# Fitting a minibinder to a greasy patch ringed with charge

How do you cover a hydrophobic patch without stranding the charges beside it? That is the problem posed by this site on a STAS-like domain-containing protein from Nitrospiraceae, where isoleucine and tyrosine lie among lysines, arginines and aspartates.

Target sequence: MIIFVKEITGPYCGEYTEGEKVYQVIASHLKNNDFLTLDFSGIDILSSSFFNGSLAKLFLDFPTDFLLNRLSIVGMKKIDRYVLNRVVREAKNIKEKVTTA

Starting minibinder, 79 residues: QPITVNAKELYEVFATLVRRYYKRNGLGEVSEEFIRALFDEHKRENAGVETPEGLLDAVIDLIDSGGFLDFIRRVKGLQ

Predicted complex (target, then binder):
């Protein structure tokens, strides 16, 4: 199914709490074993805070292979993909430290 | 997979981030000339940074830390 992120948050995703709204929608569908496409078209993202509350939190709470198999992302500009990659990399490093401690 | 930014893309991405910041924070419009001034000062403040990605990371960090408004004000004071 396709989830239009703009319909959840509006055109600006600068806040952690907007990210948490997106997290809750995605997590509910993942509990039902749904395959999801997130469409980021028309979104203007200014900071890492949105991604920390949304996609980074998913990588902390769900197995990576599970997410990669069920979740696809489209409609994201290169700068926003760059920011997302930074945030997700940091989240994976934190997860790895916790599991080895 | 790594996402890379070349030198040509760096200015355009920087300008996008500045315009988003102005709009998000209600700072009005920003001229292309002033965006160039911000970019030149950003490069000067980060002269040891040799990659486009490093300069991009530095401005993202500056925005995330809350220091970007002070940076803007400093550049205005140089004019």
């Amino acid at each position: 199914m396709i989830i239009f992120v703009k319909e959840i948050t509006g055109p600006y995703c600068g806040e952690y709490t907007e990210g948490e709204k997106v997290y809750q929608v995605i997590a509910s569908h993942l509990k039902n074993n749904d395959f999801l496409t997130l469409d980021f078209s028309g979104i203007d993202i200014l900071s890492s805070s949105f991604f920390n509350g949304s996609l980074a939190k998913l990588f902390l709470d769900f197995p990576t292979d599970f997410l990669l198999n069920r979740l696809s992302i489209v409609g994201m500009k290169k700068i926003d993909r760059y920011v997302l990659n930074r945030v997700v990399r940091e989240a994976k490093n934190i997860k790895e430290k916790v599991t080895t401690a | 997979q790594p996402i890379t930014v070349n030198a040509k893309e760096l200015y355009e991405v920087f300008a996008t981030l500045v315009r988003r910041y102005y709009k998000r924070n209600g700072l009005g419009e920003v001229s292309e000339e002033f965006i160039r001034a911000l970019f030149d000062e950003h490069k000067r403040e980060n002269a040891g940074v040799e990659t486009p990605e490093g300069l991009l990371d530095a401005v993202i960090d500056l925005i995330d830390s809350g220091g970007f408004l002070d940076f803007i004000r400093r550049v205005k004071g140089l004019q």

The binder meets the target through its N-terminal loop and helices 1 and 3. Each trial edits the best design so far, called the parent sequence, and is compared with it. However plausible they seem, all structures and binding effects here are computed predictions, not measurements.

## 1. L56R

Is L56R predicted to help, hurt or make no difference?

Result: It hurts badly. In helix 3, binder L56 rests against target I79 and Y82. With arginine, no reliable binding arrangement emerges, probably because burying a charge there is costly.

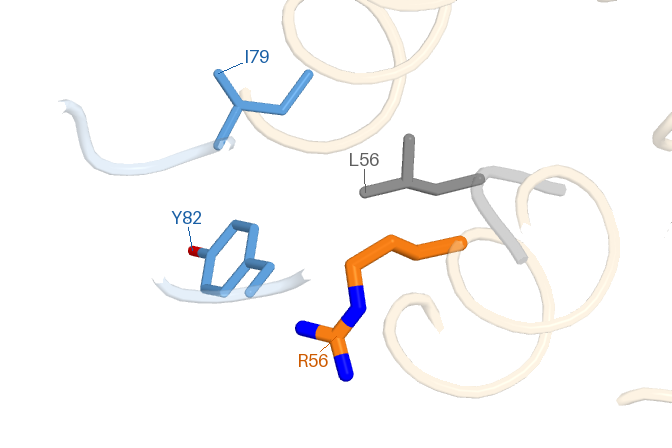
L56R beside target I79 and Y82, with the old side chain gray, the new one orange and target residues blue. The close-ups each come from a single predicted structure, whose polar contacts are dashed; the text follows the consensus of the predictions, so the two can differ.

## 2. I3V/R20M/R24Q/D61E

What does I3V/R20M/R24Q/D61E do to predicted affinity?

Result: It lowers it sharply, leaving the binder's placement uncertain. In the parent sequence, I3 touches target K78, R81 and Y82, while salt bridges link binder R20 to target D44 and D80, R24 to target E15, and D61 to target R86. Disturbed charge pairing may contribute, but no edit can be singled out.

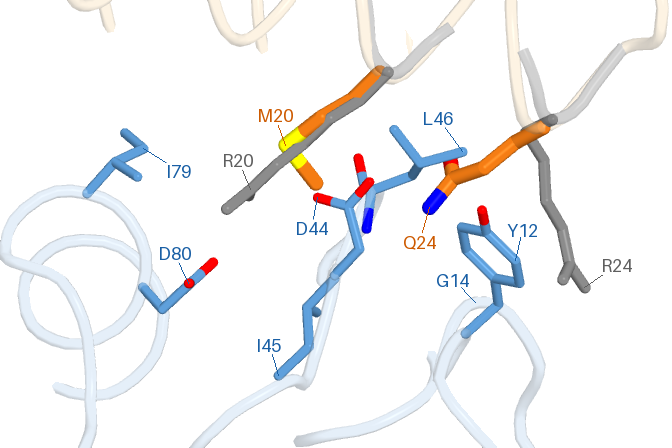
R20M and R24Q overlaid on the parent's pose, near target D44, I45, L46 and D80.

## 3. V5F

How does V5F alter the modelled interaction?

Result: It enhances it. Binder V5, in the loop, touches only target Y82. Phenylalanine also reaches target K78, so the larger ring plausibly buries more nonpolar surface. V5F joins the parent sequence.

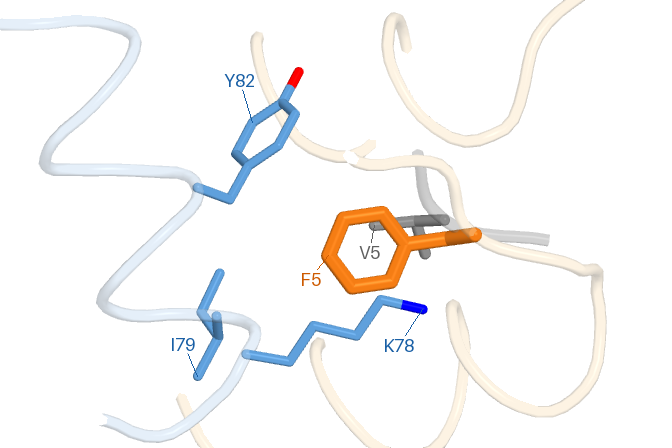
V5F with target K78, I79 and Y82.

## 4. I60E

Is the I60E variant expected to bind worse?

Result: Yes, far worse. Binder I60, in helix 3, nestles against target Y82, V83 and R86, and the variant finds no convincing fit. Even with arginine nearby, stripping water from glutamate probably costs too much.

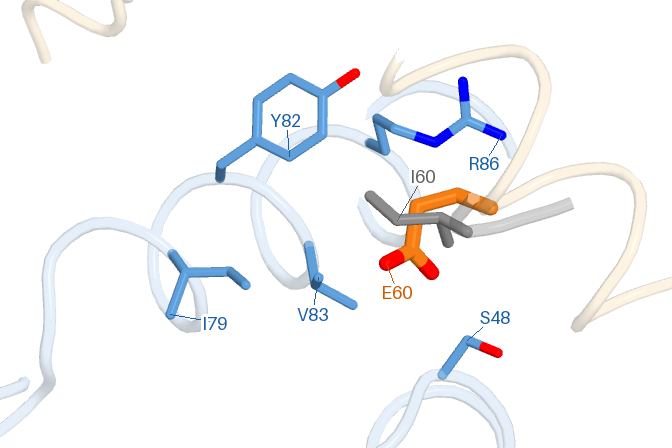
I60E among target S48, I79, Y82, V83 and R86.

## 5. L17A/R20K/D61K/D64S

Is L17A/R20K/D61K/D64S predicted to be affinity-enhancing, affinity-reducing or affinity-neutral?

Result: Affinity-reducing. Binder K20 hydrogen-bonds to the target backbone but lacks arginine's bridges to target D44 and D80, and K61 gives up the bridge to target R86. Binder A17 grazes target L46 instead of I79, while S64 still hydrogen-bonds to target S48. The missing charge pairs are plausible causes, though neither position is tested alone.

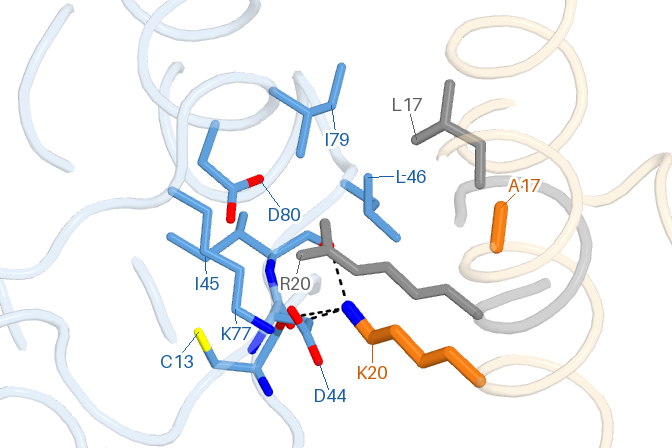
R20K and L17A near target C13, D44, I45, L46, I79 and D80.

## 6. E53D

Does E53D help or hurt predicted binding, or is it neutral?

Result: Neutral. At this helix 3 position, either acid lies against target Y82 and hydrogen-bonds to it through the binder backbone, which may explain why length matters little. The parent sequence keeps E53.

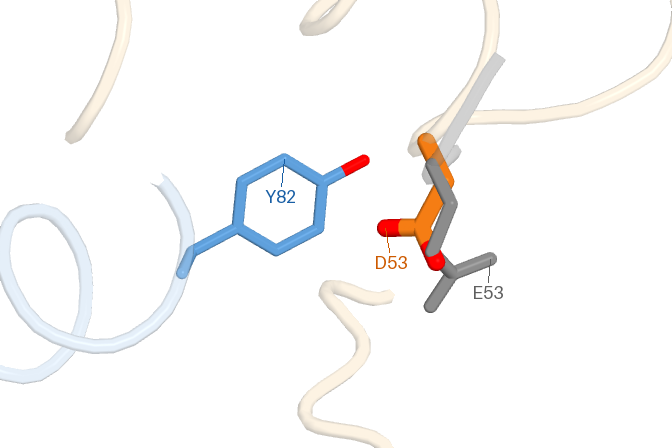
E53D beside target Y82.

## 7. F5D

What happens to computed affinity with F5D?

Result: It falls steeply. Aspartate loses the ring's packing against target K78 and Y82. Binder I3 also leaves target R81, and the binder's T4 backbone loses its hydrogen bond to K78, suggesting that a hydrophobic residue at position 5 anchors the loop.

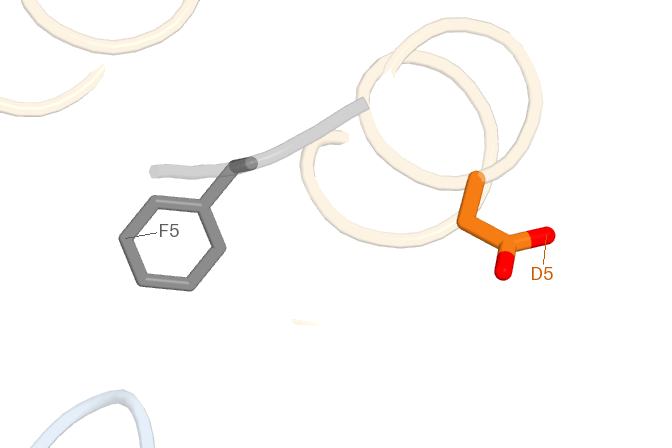
F5D, with the old binder overlaid on the new pose and no target residue close enough to draw.

## 8. E9W/R20H/R24N/E53I

How is E9W/R20H/R24N/E53I expected to change the interaction?

Result: It greatly diminishes it, and no dependable complex is predicted. Binder E9, R20 and R24 supply helix 1's salt bridges to target K78, D44, D80 and E15. Replacing them together may unmoor that helix, although their effects cannot be separated from that of E53I beside target Y82.

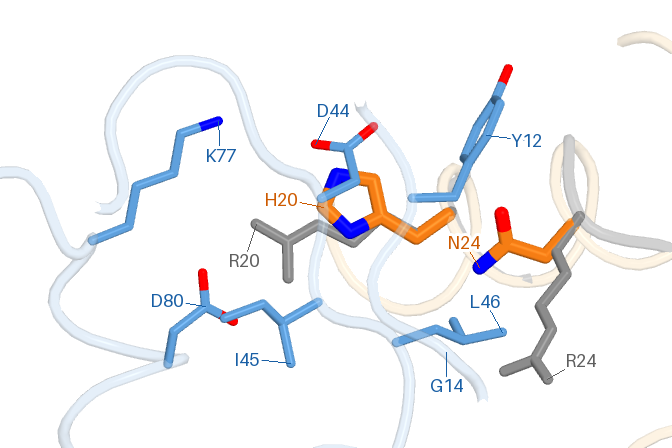
R20H and R24N overlaid on the parent's pose, near target D44, I45, L46 and D80.

## 9. R24M

Is the R24M variant predicted to bind more weakly?

Result: No, more strongly. Binder R24, in helix 1, pairs with target E15 and touches L46. Methionine instead settles against target I45, as do binder R20 and K23. This nonpolar packing apparently outweighs the polar contacts lost, including R20's bridge to target D44. R24M joins V5F in the parent sequence.

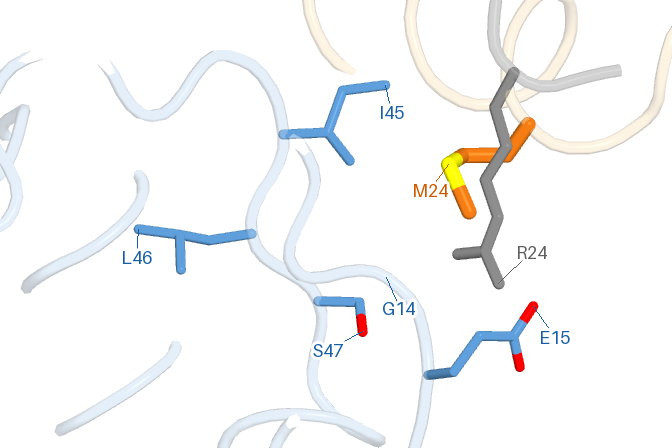
R24M with target G14, E15, I45, L46 and S47.

## 10. L56F

Is L56F helpful, harmful or neutral for modelled binding?

Result: Harmful. Binder L56 fits against target I79 and Y82, whereas phenylalanine only brushes I79. Both side chains are hydrophobic, so shape seems to matter too.

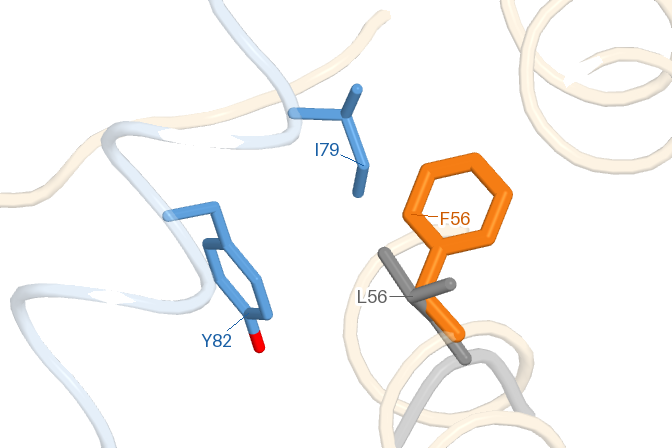
L56F beside target I79 and Y82.

## 11. E9D

What does E9D do to the binder's expected affinity?

Result: It lowers it. Binder E9 forms a salt bridge from helix 1 to target K78. Aspartate keeps the charge but scarcely reaches the lysine, presumably because it is one carbon shorter.

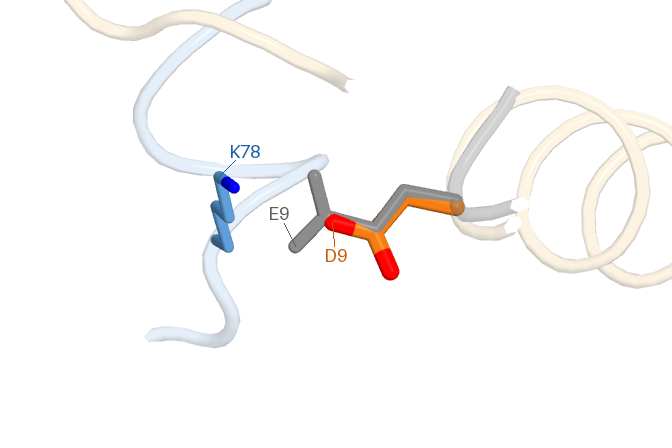
E9D with target K78.

## 12. D57E

Does D57E enhance, reduce or preserve predicted affinity?

Result: It reduces it. Like D57, the new glutamate in helix 3 touches and hydrogen-bonds to target Y82 and pairs with target R86. Elsewhere, binder D64 gains a bridge to R86 and binder K23 loses one to target D44. These contacts do not clearly explain the decline.

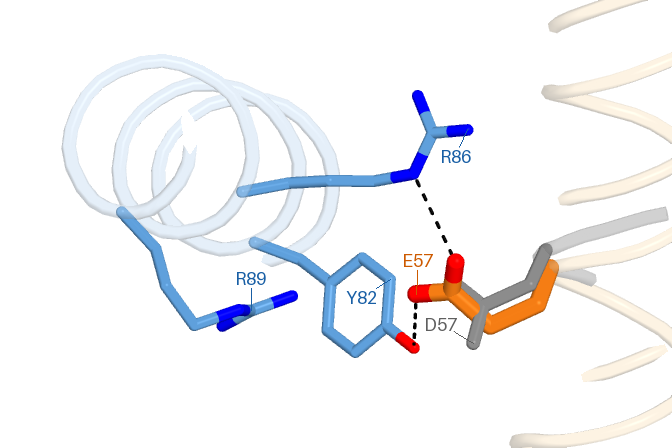
D57E near target Y82, R86 and R89.

## 13. D57Y

How does D57Y affect the computed interaction?

Result: It weakens it severely. The new tyrosine leans on target R86 and hydrogen-bonds to target E90, but the R86 salt bridge and the contacts with target Y82 disappear. Together with D57E, this suggests that both aspartate's charge and its compactness count.

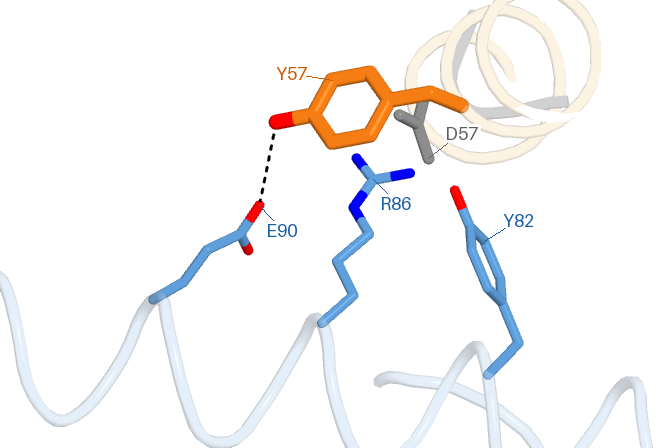
D57Y near target Y82, R86 and E90.

## 14. E53N

Should we expect the E53N variant to bind worse?

Result: No, about equally. Binder E53 lies against target Y82, which asparagine only skims. The charge here appears to contribute little, and the parent sequence stays unchanged.

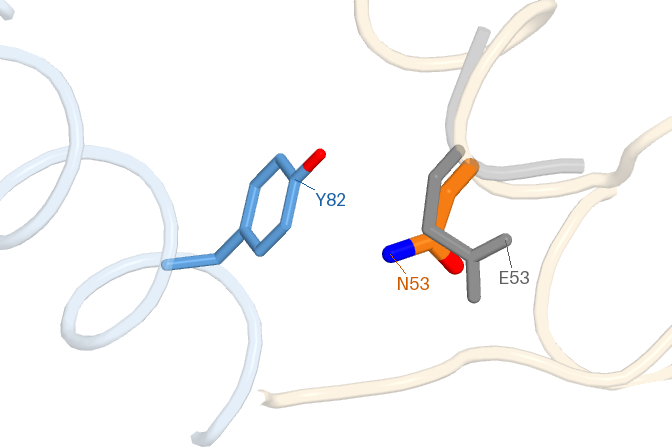
E53N beside target Y82.

## 15. E9S

Do the predictions class E9S as affinity-enhancing, affinity-reducing or affinity-neutral?

Result: Affinity-reducing. Binder E9's bridge to target K78 vanishes, and serine makes no lasting contact in its place. As with E9D, the likely problem is that no negative charge extends far enough to pair with the lysine.

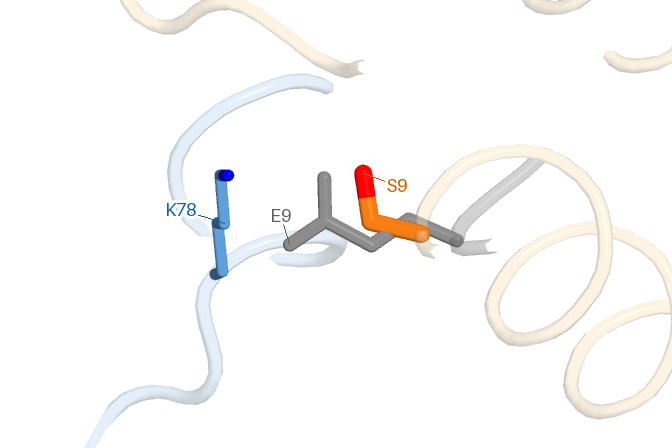
E9S with target K78.

## 16. Q1S/V13S/Y22F/E33D

Is Q1S/V13S/Y22F/E33D expected to help, hurt or change nothing?

Result: It helps, and all four edits are kept. Among these binder positions only 13, in helix 1, steadily touches the target, meeting I79 as either valine or serine. Binder F5, E9 and I60 gain packing against target I79, K78 and V83 respectively, while binder L56 loses target Y82. The interface may have resettled, but no single edit can take the credit.

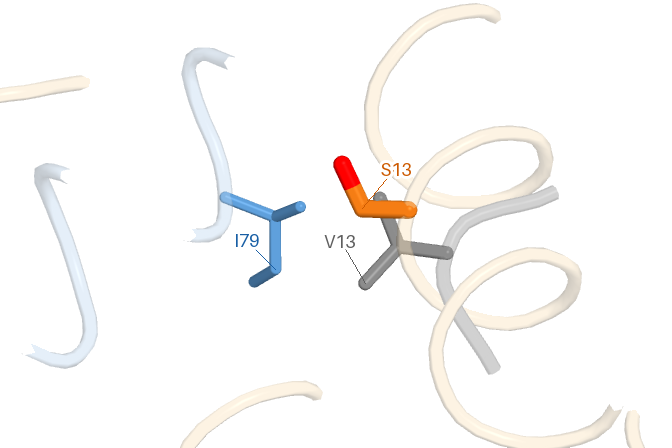
V13S beside target I79.

## What this target wants

The best design carries Q1S/V5F/V13S/Y22F/R24M/E33D. It is predicted to bind far better than the starting design, with a confidently modelled interface.

Final sequence: SPITFNAKELYESFATLVRRYFKMNGLGEVSEDFIRALFDEHKRENAGVETPEGLLDAVIDLIDSGGFLDFIRRVKGLQ

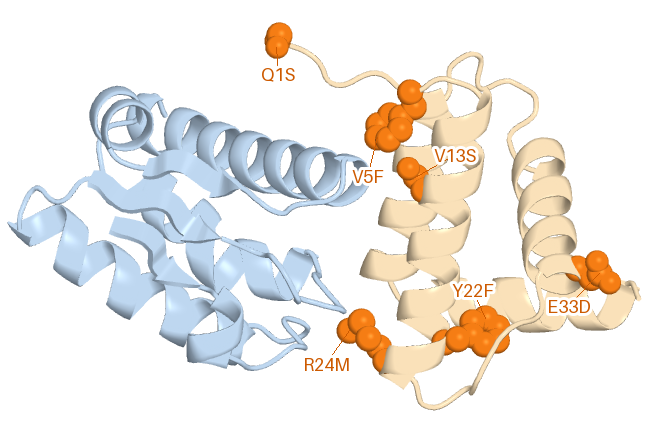
The final complex, with the target pale blue, the binder pale orange and side chains that differ from the start as orange spheres.

The predictions favor well-fitted nonpolar cover for the target helix bearing K78, I79, Y82 and V83: phenylalanine at binder position 5, leucine at 56 and isoleucine at 60, with I3 and L17 alongside. Near target I45, they prefer methionine at binder position 24 to arginine, even at the price of a salt bridge.

For the target's positive charges, they favor acids of particular lengths: glutamate at binder position 9 for K78, and aspartate at 57 for R86. Binder R20 and D61 pair with target D80 and R86 and look worth keeping, though they are only changed alongside other edits. Binder position 53 is more forgiving, accepting aspartate or asparagine.

The predictions argue most strongly against putting charge into the hydrophobic contacts at binder positions 5, 56 and 60, or tyrosine at 57. They also disfavor phenylalanine at 56, a shorter side chain at 9 and a longer acid at 57.